The binder covered a surface of a bacterial polyketide cyclase made mostly of loops and a short helical stretch, with a little strand at one edge. Alanines, prolines and larger nonpolar side chains lay there alongside a few charged groups. All structures and outcomes described here were computed rather than measured, and real binding may differ.

Target sequence: MRDKTLMLALAAVLTSACTSAPPSAGPTEANRAIVEDFARLFYEERDVRKAFEKHVAPDYIQHNPGIADGRDAAIAALTPMFSRPEARFEVKRILVDGDLAAIHLFGRGDPATPGAAVADIYRLKDGKIVEHWDVLQPMPAQSANPHPMF

Starting binder, a 94-residue helical miniprotein: SGEELIRLLRKLLKADDPEEFQRLSQQVLKALQELGDDEKDAIKEMIEILKEKFKDNKELQSYVKMMEEYYEDKNNKNAAAFNFYFYMMLQALQ

The two are predicted to dock like this:
């Protein structure tokens, strides 16, 4: 009941600002749909080429120091790790606000490594992913608390 | 050059000062990215050095094994994977 009331209040405010057309998905909702499909293809199916060719612009700007700029460079760098049968990428949450998306996940390319908590941040433009940053925190040997980092 | 890559790599693996390690890491990454296709012997030597250095460390061995796997690929795109795994190894080595 309370969640529906809050949603209706927000929708009413938005429709009052737009005078002539039925409400459509805002940039956040359209971008969320893109990011969710990208995340399914990239992290769950681990089909790097398909995910990137469908959703990522060719001149993709890269901020990970180990990967060059460009969609093709990212495909080449990431495909071997993501294609391994033992690779695991577990999406925990997806946040989208306007043209920015953050995907918080556990990632491990090889079971001999402990993996890492990852925040992948993407910028979208014109329905395509155009820019990427990430932050990785390796899984520690010990923790001051009983909770996972994700 | 391949000779410069190996020289920088050996200095990097001996570094125990964090600022020196970071500086040498950047220099090794740059030298690696600038290698020509005709300098494959340097890549093989790099892999052998890393295999021996980290033979008792399972996490670092995993990155070196991934690097070795993609050194053998004939396609230019696996040079990108090689460089990415080396970068990940450097992050784990800190």
């Amino acid at each position: 009941m309370r969640d529906k009331t809050l949603m209706l209040a927000l929708a009413a405010v938005l429709t009052s600002a737009c005078t002539s057309a039925p409400p459509s998905a805002g940039p956040t909702e359209a971008n969320r749909a893109i990011v969710e499909d990208f995340a399914r293809l990239f992290y769950e199916e681990r089909d790097v080429r398909k995910a990137f060719e469908k959703h990522v612009a060719p001149d993709y700007i890269q901020h990970n120091p180990g990967i060059a700029d460009g969609r093709d460079a990212a495909i080449a760098a990431l495909t071997p790790m993501f294609s391994r049968p033992e690779a695991r990428f577990e999406v925990k949450r997806i946040l989208v606000d306007g043209d920015l998306a953050a995907i918080h996940l556990f990632g491990r390319g090889d079971p001999a490594t402990p993996g890492a908590a990852v925040a992948d941040i993407y910028r979208l433009k014109d329905g395509k992913i155009v820019e990427h940053w990430d932050v990785l925190q390796p899984m520690p040997a010990q923790s001051a608390n009983p909770h996972p980092m994700f | 050059s391949g000779e410069e890559l190996i020289r920088l790599l050996r200095k990097l693996l001996k570094a125990d000062d964090p600022e020196e390690f970071q500086r040498l890491s950047q220099q090794v990454l740059k030298a690696l990215q600038e290698l020509g296709d005709d300098e494959k012997d340097a890549i093989k030597e790099m892999i052998e050095i890393l295999k021996e250095k980290f033979k008792d460390n399972k996490e670092l061995q995993s990155y070196v094994k991934m690097m070795e796997e993609y050194y053998e690929d004939k396609n230019n795109k696996n040079a990108a994977a090689f460089n990415f795994y080396f970068y990940m190894m450097l992050q784990a080595l800190q």

At the start, the binder's fourth helix ran past target D110, T113 and P114 and reached target P80. Its fifth helix lay across the target's P65–I67 loop and A76–M81 helical stretch. Every substitution below was made in the binder, and each variant was compared with the working design, the best found up to that point.

## Variant 1: positions 70 and 85

Introduced into the starting binder, Y70→F and Y85→A tightened predicted binding. In helix 4, Y70 had rested on target P80, whereas the phenylalanine reached both P80 and M81. In helix 5, Y85 had leaned on that same methionine, which the alanine only grazed. Removing a hydroxyl and a bulky neighbor may have let ring 70 settle onto this nonpolar patch, though neither change was tested alone. Both entered the working design.

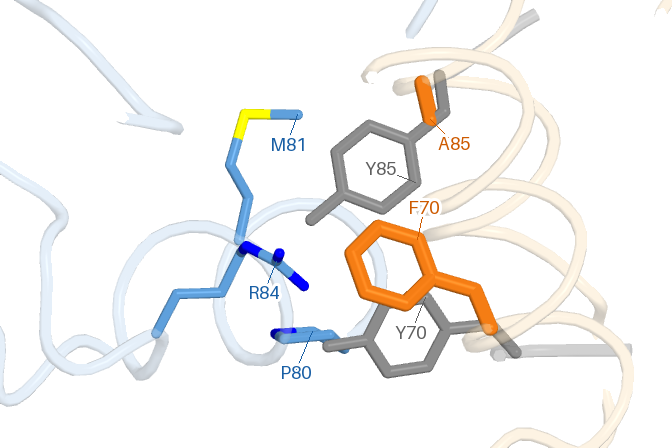
Y70→F and Y85→A near target P80, M81 and R84, with old side chains in gray, new ones in orange and target residues in blue. Throughout, dashed lines are the polar contacts of just the one model drawn; the text goes by what most predictions agree on, which may be fewer bonds.

## Variant 2: position 54

In terms of predicted binding, F54→L was neither a gain nor a loss. This helix 3 position made no lasting contact with the target as either residue, so the exchange probably mattered little to the interface. F54 stayed.

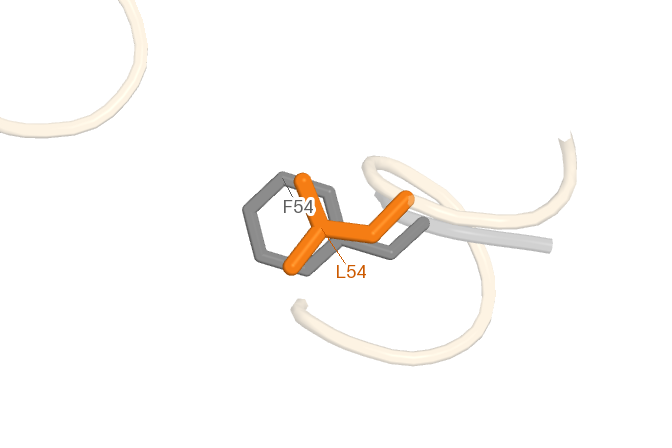
F54→L, with no target residue near enough to be drawn.

## Variant 3: position 84

The F84→M variant underperformed the working design in the prediction. From helix 5, F84 had nestled against target I67, L78 and M81. Methionine kept I67 and L78 but touched A77 in place of M81, while binder M88 shifted from target L136 to M81. A flexible chain probably filled this hydrophobic site less well than a broad, rigid ring. F84 was retained.

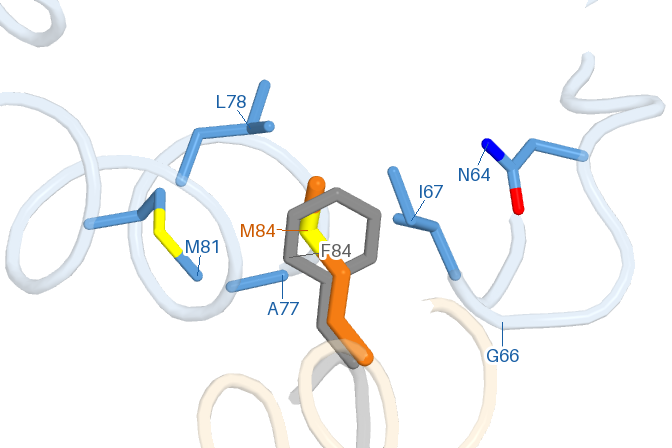
F84→M among target I67, A77, L78 and M81.

## Variant 4: positions 66 and 80

With M66→S and A80→I, binding was expected to be far poorer. Binder M66 had lain against target R84, and binder A80 against target A76 and A77. The variant could not be placed reliably, so its new contacts were unknown. Serine may have given up useful packing, or branched isoleucine may have crowded a close approach between helices. Both were discarded.

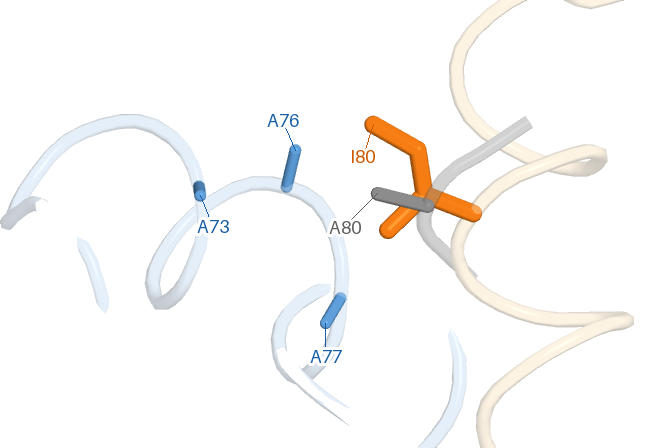
A80→I beside target A73, A76 and A77.

## Variant 5: positions 29, 59 and 62

Together, L29→M, E59→W and S62→Y loosened modelled binding. Position 29, in helix 2, remained at the fringe of the target's P65 loop, and W59 covered target T113 and P114 as the glutamate had. Y62 traded serine's hydrogen bond with target D110 for one to the G109 backbone and pressed against G109, D110 and T113. Binder F84 also picked up target G66 and A77. The added contacts did not explain the decline, although large rings may have sat awkwardly against this loop. None of the changes was kept.

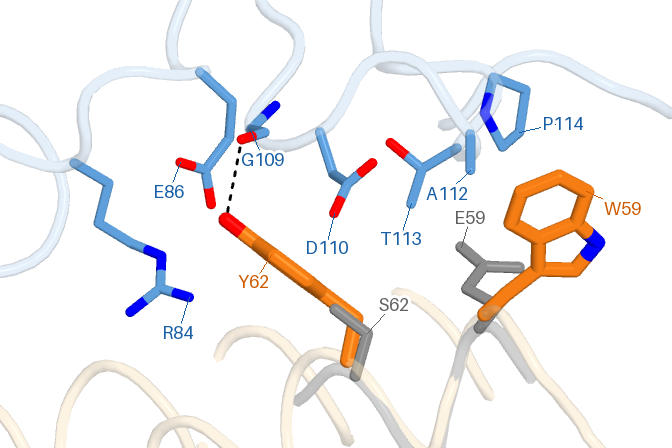
S62→Y and E59→W along target G109, D110, A112, T113 and P114.

## Variant 6: position 62

For predicted binding, S62→A was an improvement over the working design. Alanine lost the hydrogen bond to target D110 but still sat against that residue, and binder F70 gained contact with target R84. An exposed hydrogen bond competes with water and can be worth little, while alanine favors a helix more than serine does. Either effect might have contributed. A62 was carried forward.

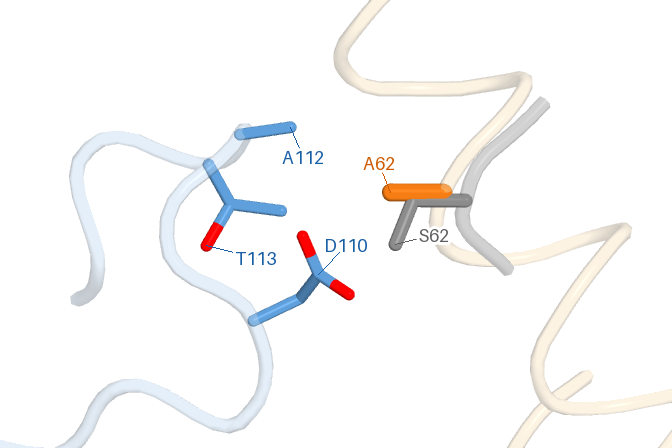
S62→A next to target D110, A112 and T113.

## Variant 7: position 93

The L93→M variant matched the working design in the calculation. Near the end of helix 5, neither side chain engaged the target consistently, which plausibly explained the indifference. Leucine remained.

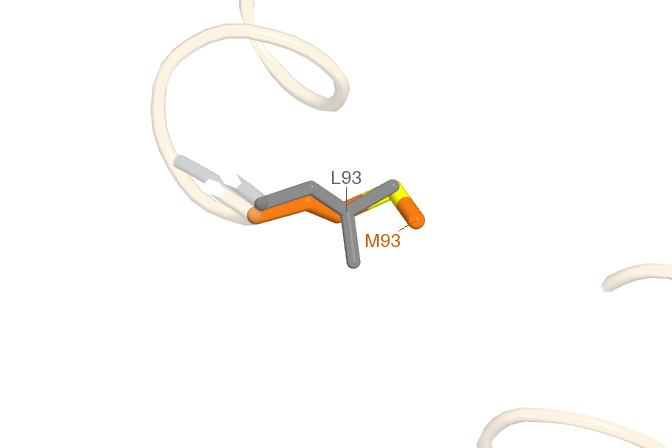
L93→M, with no target residue within drawing range.

## Variant 8: position 73

With D73→M in place, binding was expected to be comparable. The aspartate, in a binder loop, had no stable partner on the target. Methionine reached target P80, but binder Y87 lost touch with target N64. A new contact at the rim thus brought no evident net benefit, and it was not adopted.

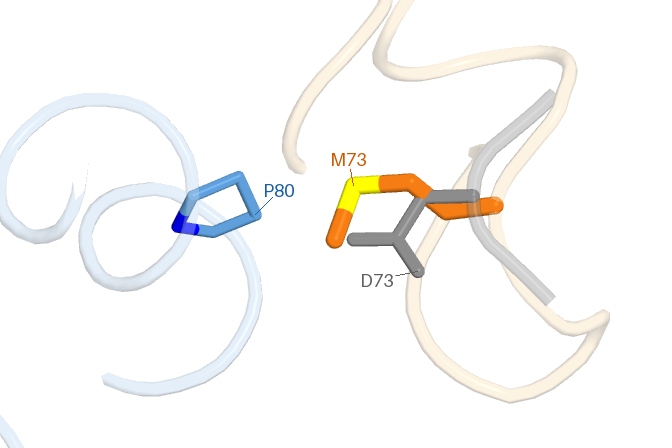
D73→M beside target P80.

## Variant 9: positions 69 and 84

Built into the working design, E69→R and F84→G greatly weakened predicted binding. Binder E69, in helix 4, had formed a salt bridge with target R84, and binder F84 had filled the site lined by target I67, L78 and M81. No dependable binding arrangement emerged for the variant. Arginine would bring like charges together, while glycine would empty the hydrophobic site and destabilize the helix. Either could have been responsible, and both were dropped.

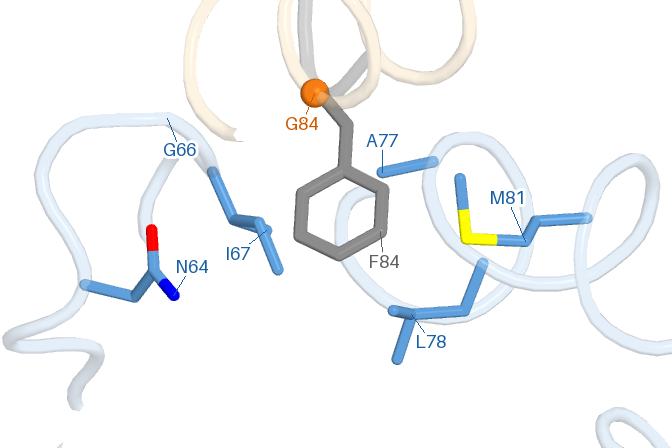
F84→G near target I67, A77, L78 and M81, with the variant laid onto the earlier design's pose.

## Variant 10: positions 62 and 81

In terms of modelled binding, A62→L with A81→V was a large step backward. L62 met target G109 and T113 instead of D110, while V81 stayed on target P80. Elsewhere, binder Q33 lost its hydrogen bond to the target P65 backbone, binder Y63 left target T113, and binder M66 left target R84. Such scattered losses suggested that extra bulk at one or both sites had nudged the binder out of position. Both alanines stayed.

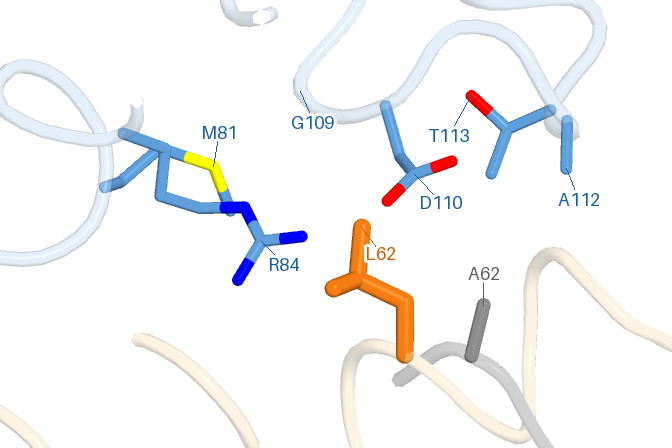
A62→L near target G109, D110, A112 and T113.

## Variant 11: positions 33, 59 and 61

The combination of Q33→F, E59→S and Q61→M outperformed the working design in the prediction. In helix 2, F33 replaced the glutamine's backbone hydrogen bond with packing against target P65 and G66. Glycine leaves its backbone exposed, offering a flat surface that can suit a ring. S59 only brushed target A112, T113 and P114, where E59 had rested on the latter two, and position 61 stayed clear of the target. The new ring or the removal of a negative charge near target D110 could have helped, but their effects were not separated. All three were carried forward.

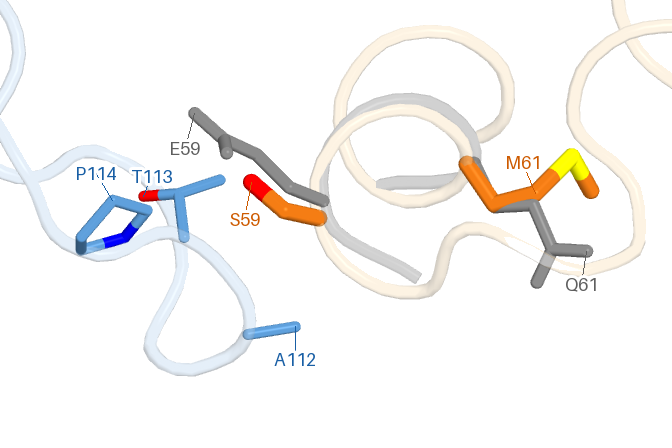
E59→S and Q61→M, with target A112, T113 and P114.

## Variant 12: positions 87 and 91

Once Y87→L and Q91→L were made, binding was expected to be much poorer. In helix 5, Y87 had spanned target N64, P65 and G66, but leucine no longer reached N64. Q91 had skimmed target P138, and L91 merely skimmed L136 as well. Losing the ring's broad coverage of the loop seemed the likelier cause, although it was not isolated. The pair was set aside.

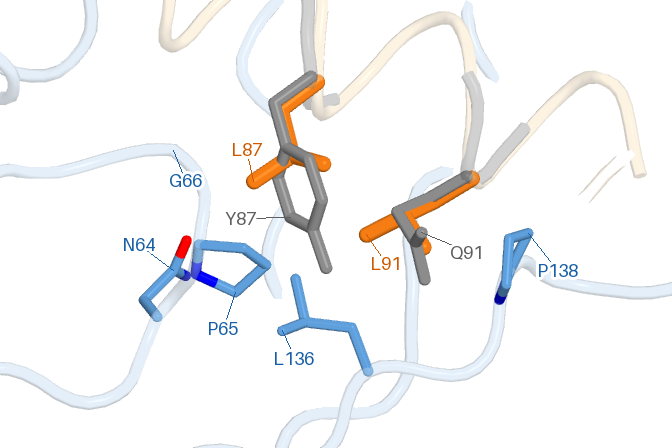
Y87→L and Q91→L with target N64, P65, G66, L136 and P138.

## Variant 13: positions 81 and 83

Added to the working design, A81→I and N83→L sharply loosened computed binding. Binder A81 had sat against target P80, and binder N83 had been just within reach of target G66. The variant's placement was too uncertain to assign contacts. As with valine earlier, a branched side chain at 81 accompanied a large decline, hinting at little room beside the proline, though each came with another substitution. Neither change was kept.

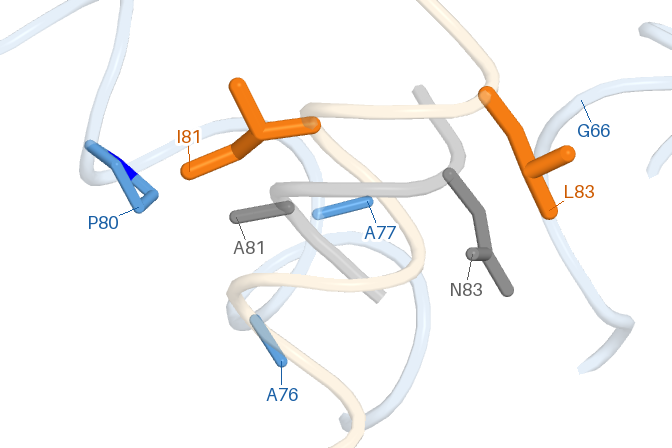
A81→I and N83→L near target G66, A76, A77 and P80.

## Variant 14: positions 40 and 83

For modelled binding, K40→S with N83→I was a step forward. Position 40, in helix 3, did not engage the target before or after. I83 turned the asparagine's faint contact with target G66 into firm packing. Binder F33 moved from target P65 to I67, and binder N78 gained a hydrogen bond to the target A76 backbone. Nonpolar cover over the glycine was a plausible cause, though K40→S could have acted indirectly. If so, the previous variant's decline may have come from I81, or from leucine's different shape at 83. Both substitutions joined the working design.

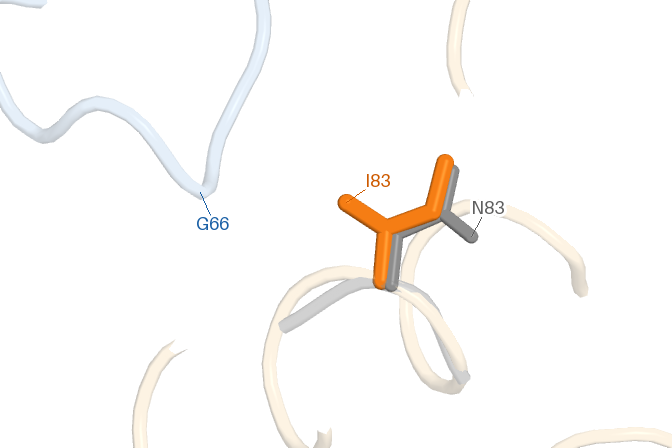
N83→I beside target G66.

## Variant 15: positions 80 and 91

The variant carrying A80→Q and Q91→R fell short of the working design in the prediction. Q80 lay on target A76 and A77 as alanine had, and R91 exchanged a glancing contact with target P138 for a hydrogen bond to the L136 backbone. Binder M66, however, lost contact with target D110. The new bond evidently did not offset the costs, whose source remained unclear. Both were left out.

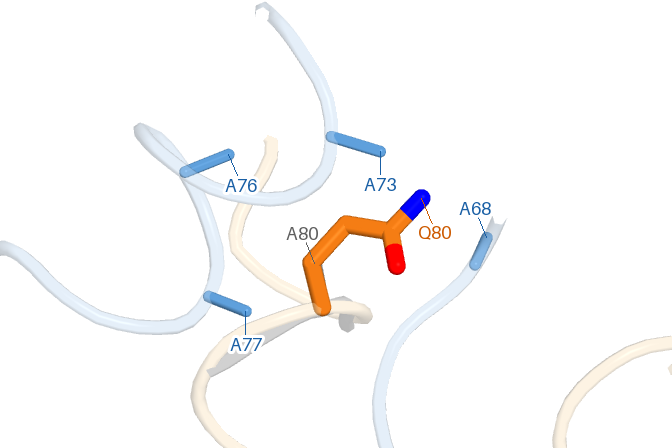
A80→Q near target A68, A73, A76 and A77.

## Variant 16: positions 73, 80 and 92

With D73→M, A80→N and A92→E, binding was expected to stay about the same. M73 again reached target P80, and N80 kept target A76 and A77. E92, in helix 5, met target P114, whereas the alanine had grazed P138. Meanwhile, binder M66 lost target D110, and binder N78 lost its hydrogen bond to target A76. Gains and losses may have balanced, and position 80 apparently tolerated a modestly larger residue in this setting. The working design was unchanged.

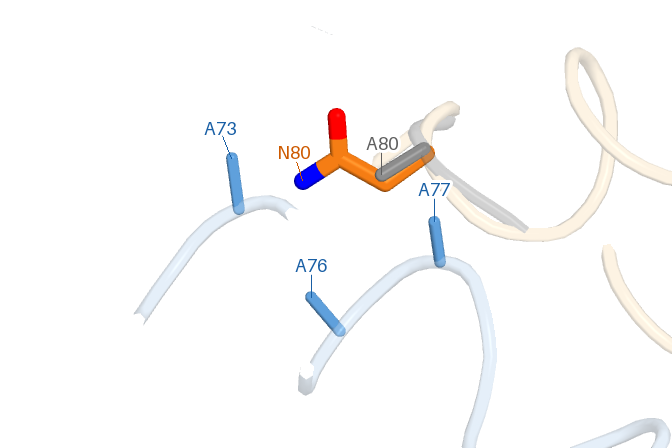
A80→N facing target A73, A76 and A77.

## Variant 17: positions 59 and 63

Engineered into the working design, S59→Y and Y63→H reduced predicted affinity. Y59 rested on target A112 and P114, which serine had only brushed. H63 kept the tyrosine's contact with target T113, but binder A62 lost target D110. As with tryptophan earlier, a ring at 59 accompanied a decline, perhaps by holding helix 4 away from the loop. The smaller, more polar histidine could also have contributed. Neither was adopted.

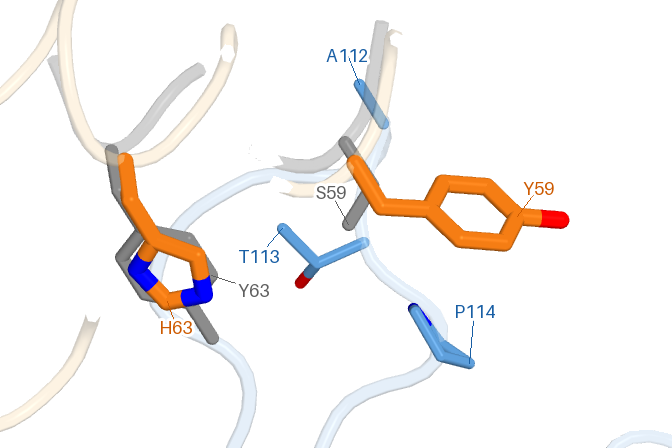
S59→Y and Y63→H against target A112, T113 and P114.

## What the predictions favored

The best design was variant 14, which combined Q33→F, K40→S, E59→S, Q61→M, S62→A, Y70→F, N83→I and Y85→A. It was predicted to bind far better than the starting binder, with a confidently modelled interface.

Final binder sequence: SGEELIRLLRKLLKADDPEEFQRLSQQVLKALFELGDDESDAIKEMIEILKEKFKDNKSLMAYVKMMEEFYEDKNNKNAAAFIFAFYMMLQALQ

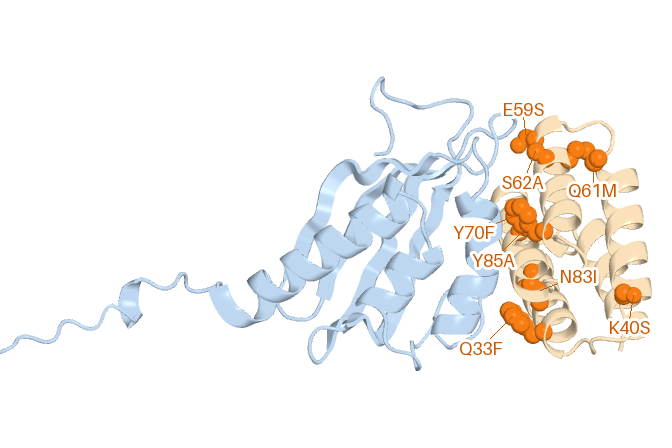
The whole final complex, with the target in pale blue, the binder in pale orange and side chains that differ from the start as orange spheres.

The predictions favored a largely nonpolar binding face. The clearest preference was for phenylalanine at binder position 84, against target I67, L78 and M81. Around it, binder F70 and M66 covered target M81 and R84, with F70 also on P80, and binder M88 met target L136. The target's N64–A68 loop was best served by aromatic rings at binder positions 33 and 87 and isoleucine at 83, although these were only tested in combinations. Binder E69 supplied a salt bridge to target R84, and binder N78 a hydrogen bond to the target A76 backbone.

Where the surfaces came close, the predictions favored small binder residues: alanine at 62 against target D110, alanine at 81 against target P80, and alanine, or possibly asparagine, at 80. Beside target T113, they favored serine at binder position 59 and tyrosine at 63. They argued against replacing binder F84 and, less certainly, against bulk at 59, 62 or 81, shrinking 66 or 87, and a positive charge at 69. Added contacts or hydrogen bonds did not reliably improve predicted binding, and good fit across the nonpolar center appeared to matter more.